Q: What chemical problem does this site pose?

A: The target, a response regulator transcription factor from Thalassobaculaceae, presents a helical patch of tryptophan, proline, leucine and small residues, bordered by acidic side chains and an arginine. A binder has to cover the greasy middle while accommodating the charged rim. All structures and binding effects here are computed, not measured in a laboratory.

Q: These are the starting sequences.

Target: MKEHPEKGGAFVIVAEDEHDLLVEVVSYLSDHGMTVRGVSDGPDFWLCFGEREPDIVVLDLGLGTEDGSNIAAAVRQRAPGVGIIMTTARSAVDDRIGGYEAGADIYLVKPVDLGELSAAIRALYRRHAETDASDNTQAPEWELDLLGWHLTGPDKRHISLTRAETQLLDCLTEAPGRPVSRFDIARHMGKSNQLASHRFVDQVVYRLRHKIETELDLEAPLGSAHNQGYFFARSVLRKS

Binder: SPIGELFTKKERKEIIKISYEIFKPLNRPLNLEIARLKKLAKENGNDPEILKELEEVKQRSLNLEIAFYDIVKIFR

Every substitution is in the binder, and each variant is compared with the best design so far. What does R28F+V72T do?

A: It is disfavored by the calculation. Arg28 in helix 1 has no steady contact, while Val72 in helix 2 rests against the target's Leu47, Gly50 and Glu51. Threonine brings a hydroxyl to that partly greasy spot, but the variant has no reliable pose, and either substitution could be responsible.

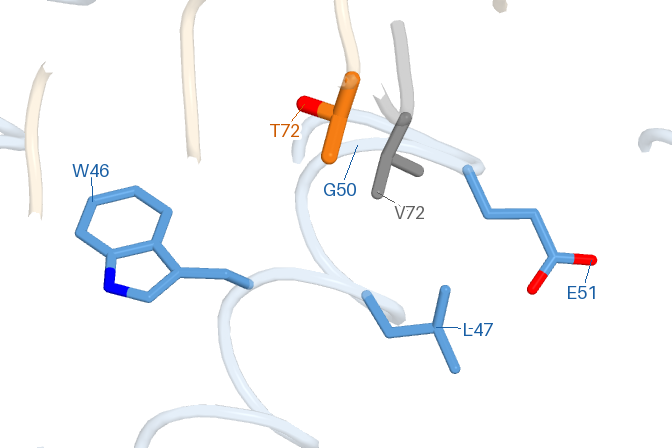
V72T is shown near target Trp46, Leu47, Gly50 and Glu51, with the old side chain gray, the new one orange and target residues blue. Throughout, dashed lines are the polar contacts of just the one model drawn; the description keeps to bonds found in a majority of the models.

Q: What about F23I+L32I?

A: It is predicted to bind far more weakly. In helix 1, Phe23 touches target Pro43 and Leu32 touches target Thr65. Isoleucine branches close to the backbone and may fit these places poorly, though no dependable pose emerges to show it.

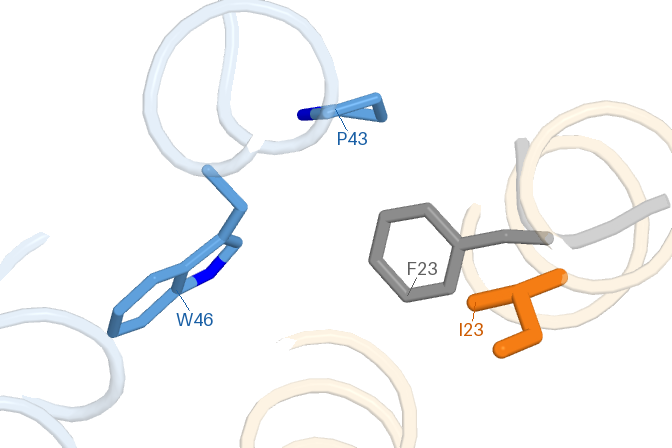
F23I is shown with target Pro43 and Trp46.

Q: And Y20F+K73R?

A: It is far inferior by the score, and its placement is uncertain. Tyr20 in helix 1 lies on target Pro43 and hydrogen-bonds to Asp44, a bond phenylalanine cannot make. Lys73 in helix 2 only grazes target Gly50. The two effects cannot be separated.

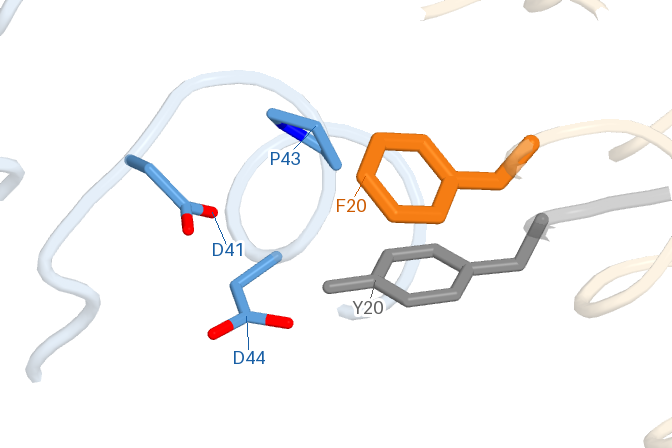
Y20F is shown with target Asp41, Pro43 and Asp44.

Q: How does D70S fare?

A: The calculation strongly disfavors it. The binder's Asp70, in helix 2, forms a salt bridge with target Arg78. Serine is shorter and uncharged, and the variant lacks a trustworthy pose, suggesting that this charge pair helps anchor the helix.

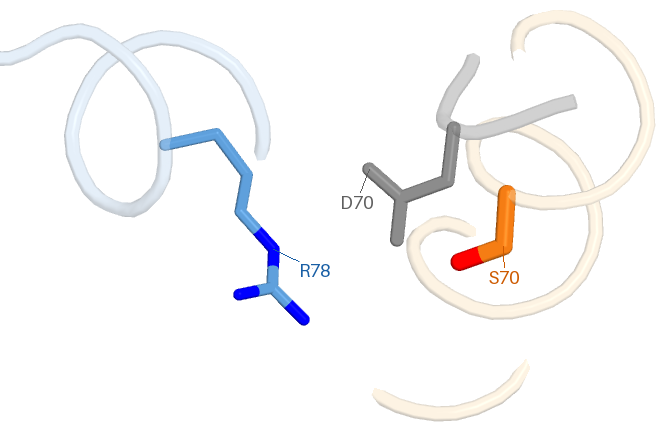
D70S is shown with target Arg78.

Q: What happens with F68A?

A: Predicted binding is much weaker. Phe68 in helix 2 covers the target's Trp46 and Leu47. With alanine the binder cannot be placed reliably, probably because a methyl group covers so little of that hydrophobic surface.

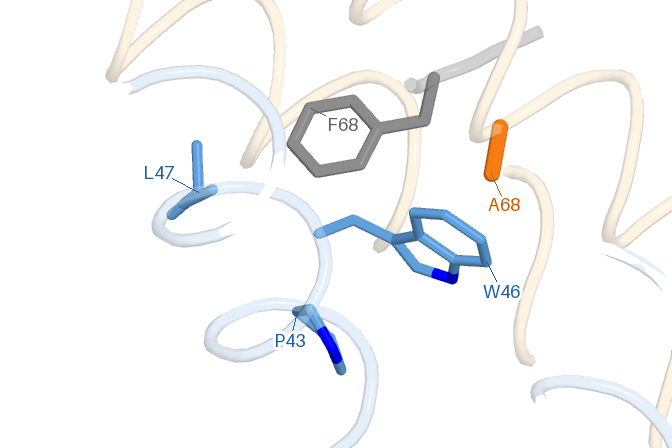
F68A is shown with target Pro43, Trp46 and Leu47.

Q: And E65G?

A: It is strongly favored by the calculation and becomes the best design so far. Glu65 in helix 2 presses against target Trp46, whereas glycine scarcely reaches it, and binder Lys58 gains contact with target Asn70. Glycine usually destabilizes helices, but removing a charged side chain from beside the tryptophan may let the surfaces settle together.

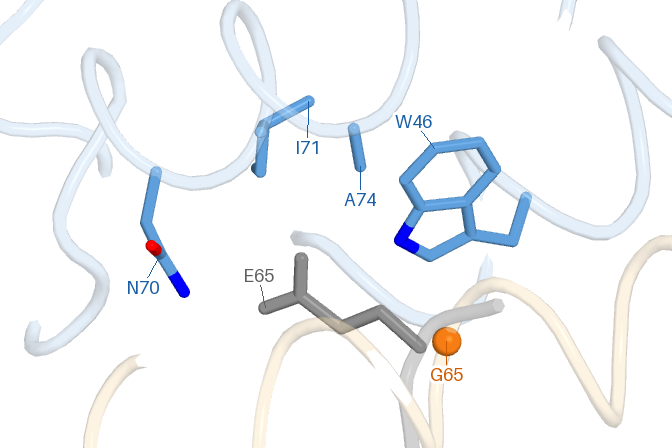
E65G is shown with target Trp46, Asn70, Ile71 and Ala74.

Q: What does Y20L do?

A: The score is essentially unchanged, and Tyr20 stays. Leucine keeps the contact with target Pro43 but gives up the hydrogen bond to Asp44, and binder Lys24 loses its salt bridge to target Asp41. Both polar links seem dispensable here.

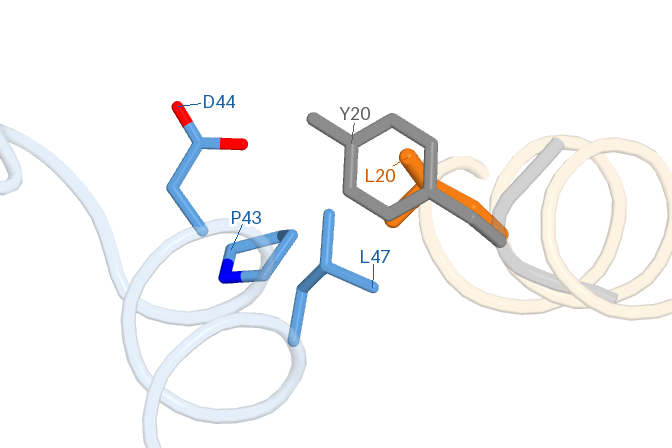
Y20L is shown with target Pro43, Asp44 and Leu47.

Q: What about L62K?

A: The variant is predicted to bind far more weakly, with no convincing pose. Leu62 in helix 2 sits on the target's Ala73 and Ala74. Their methyl groups offer nothing to a charge, which may explain why lysine fares poorly.

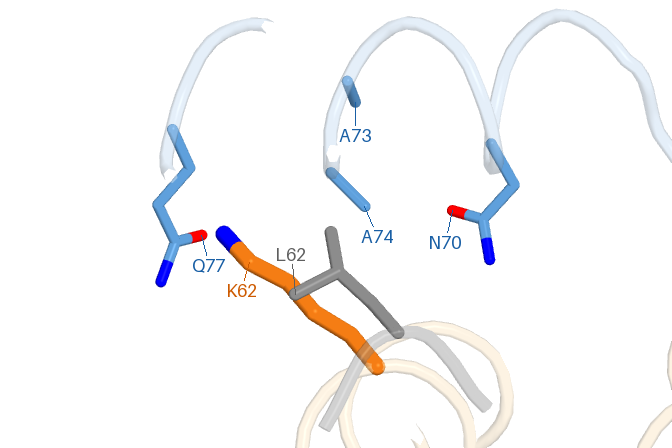
L62K, laid onto the earlier design's pose, is shown with target Asn70, Ala73, Ala74 and Gln77.

Q: And K38R+Y69V?

A: The pair is heavily disfavored by the calculation. In helix 1, Arg38 keeps the lysine's salt bridge to target Asp67 and adds a hydrogen bond to target Ser69. In helix 2, Tyr69 spans the target's Trp46, Phe49, Gly50 and Arg78 and hydrogen-bonds to Glu53, while valine reaches only Trp46 and Phe49. Losing the ring is the likelier cause, although it is not tested alone.

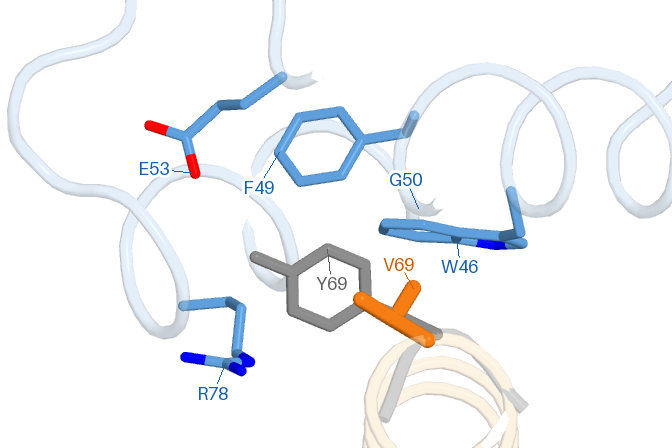
Y69V is shown with target Trp46, Phe49, Gly50, Glu53 and Arg78.

Q: How does N27Y fare?

A: It is predicted to bind more tightly and is carried forward. Asn27 in helix 1 only hydrogen-bonds to target Glu66. Tyrosine lies against the target's Gly42, Pro43, Trp46 and Glu66, hydrogen-bonding to the last two. A ring with a polar tip seems well suited to this boundary between greasy and charged surface. Target Asp41 also trades its salt bridge from binder Lys24 to Arg28.

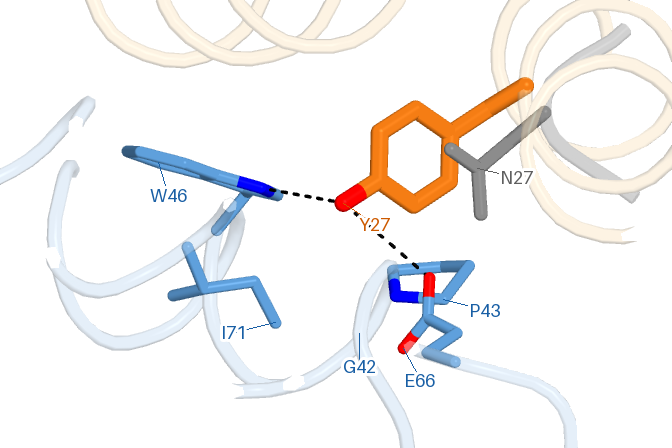
N27Y is shown with target Gly42, Pro43, Trp46, Glu66 and Ile71.

Q: What does V72L do?

A: It is far inferior by the score. Leucine still touches the target's Leu47 and Gly50 but loses valine's contact with Glu51. That small difference hardly explains the drop; perhaps the longer side chain fits badly where the helices approach closely.

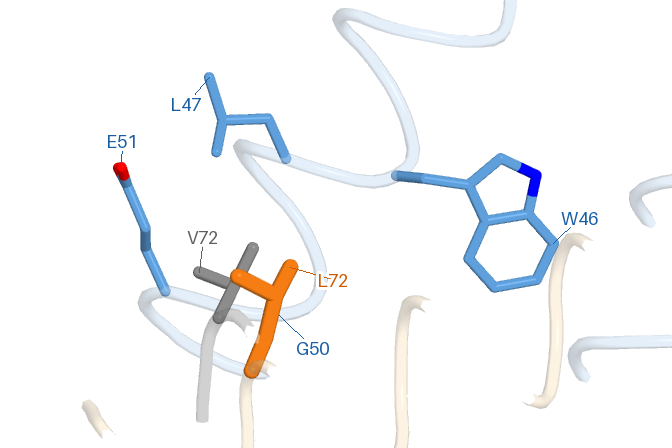
V72L is shown with target Trp46, Leu47, Gly50 and Glu51.

Q: And Y20R+Y27D?

A: Binding is predicted to weaken greatly. Arg20 makes a salt bridge with target Asp44 but abandons the tyrosine's packing on Pro43 and Leu47. Asp27 loses all the ring's contacts and puts a negative charge near target Glu66. Lost packing and repulsion may both contribute.

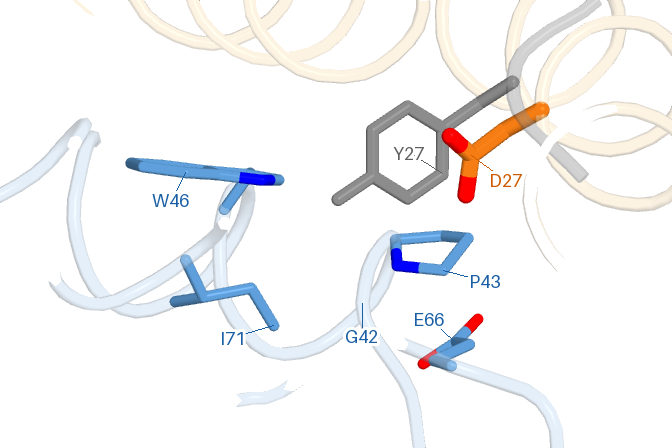
Y27D is shown with target Gly42, Pro43, Trp46, Glu66 and Ile71.

Q: What about N31D+V72A?

A: The calculation disfavors it by a wide margin. In helix 1, Asp31 exchanges asparagine's contact with target Glu66 for a hydrogen bond to Thr65. Ala72 reaches only target Gly50. The binder shifts, and its Phe23 and Lys24 leave target Pro43. Either the extra acid or the smaller side chain could drive this.

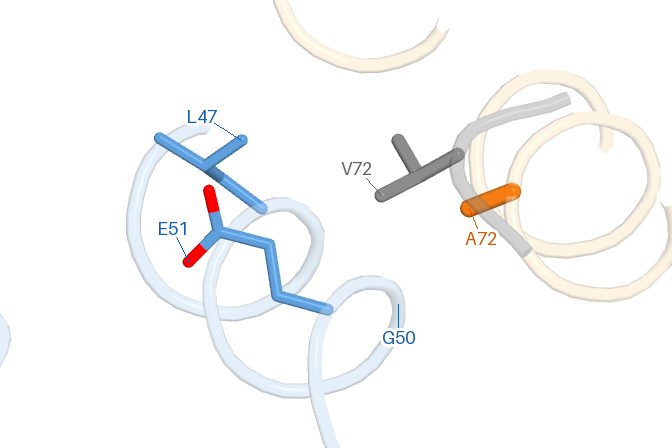
V72A is shown with target Leu47, Gly50 and Glu51.

Q: How does S61Q+L62M fare?

A: It is superior by the score and becomes the best design so far. In helix 2, Ser61 only brushes target Asn70, whereas glutamine hydrogen-bonds to it. Met62 keeps leucine's contacts with the target's Ala73 and Ala74 and extends to Asn70. Longer, uncharged side chains appear to suit this edge, though the credit cannot be divided.

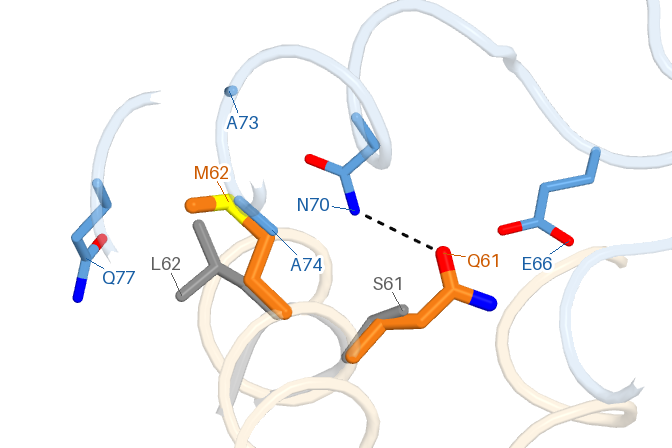
S61Q+L62M is shown with target Glu66, Asn70, Ala73, Ala74 and Gln77.

Q: And I66L?

A: Predicted binding is about the same, so Ile66 remains in helix 2. Both side chains touch the target's Ala74 and Arg78. Leucine also reaches Trp46, without evident benefit.

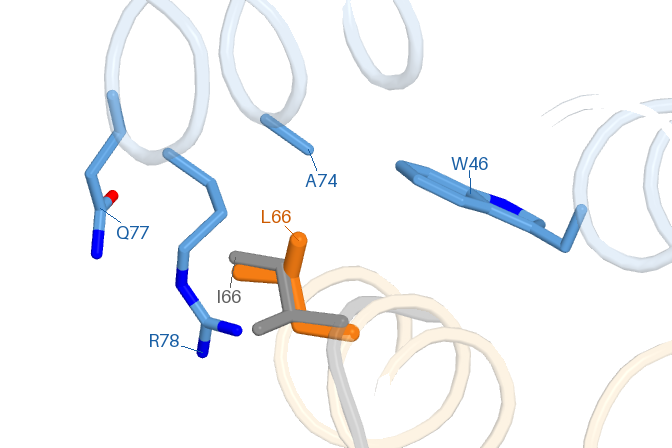
I66L is shown with target Trp46, Ala74, Gln77 and Arg78.

Q: What does R28K do?

A: The calculation has no real preference, and Arg28 is kept. Lysine preserves both the salt bridge to target Asp41 and the contact with Pro43, so either positive side chain seems to serve.

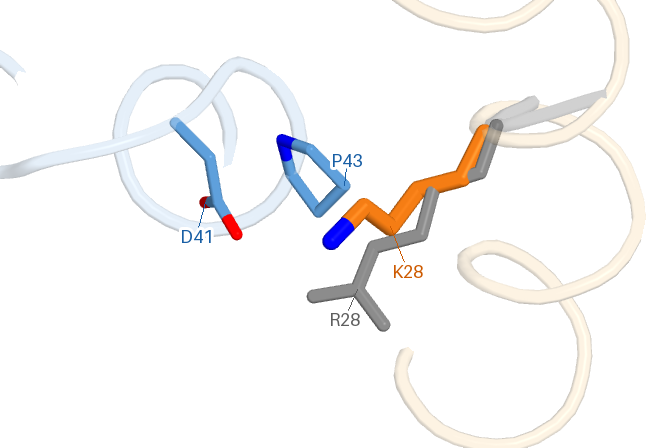
R28K is shown with target Asp41 and Pro43.

Q: Which design is best overall?

A: The one carrying N27Y+S61Q+L62M+E65G. It is predicted to bind far more tightly than the starting design, and its modelled interface is confident.

Final binder: SPIGELFTKKERKEIIKISYEIFKPLYRPLNLEIARLKKLAKENGNDPEILKELEEVKQRQMNLGIAFYDIVKIFR

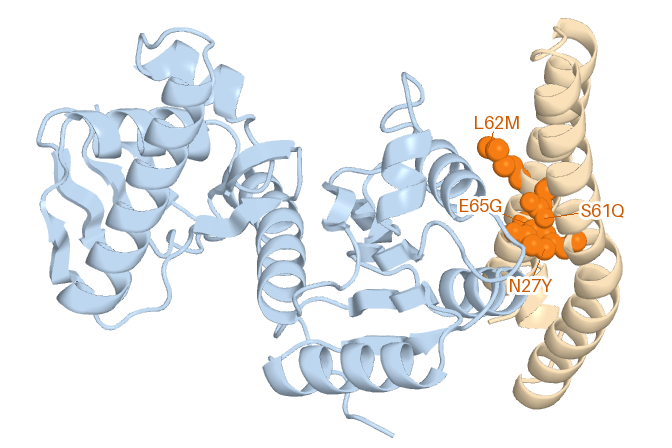
The final complex has the target in pale blue, the binder in pale orange and the side chains that differ from the start as orange spheres.

Q: What does this target want from a binder?

A: The predictions favor aromatic cover around the target's Pro43 and Trp46. Binder Tyr27 and Phe68 have the most direct support, while the evidence for Phe23 and Tyr69 comes from paired substitutions. Beside Trp46, glycine is preferred to glutamate at binder position 65. Valine is the best of the residues tried at binder position 72, and leucine is tolerated at 20 and 66.

At the rim, they favor binder Asp70 against target Arg78, and Gln61 with Met62 by target Asn70 and the neighboring alanines. Arginine and lysine serve equally at binder position 28, opposite target Asp41.

The changes to avoid, by these predictions, are lysine at binder position 62, leucine at 72, shrinking Phe68 and removing the charge of Asp70. Adding acids near target Glu66 also looks unfavorable, though that rests on paired substitutions.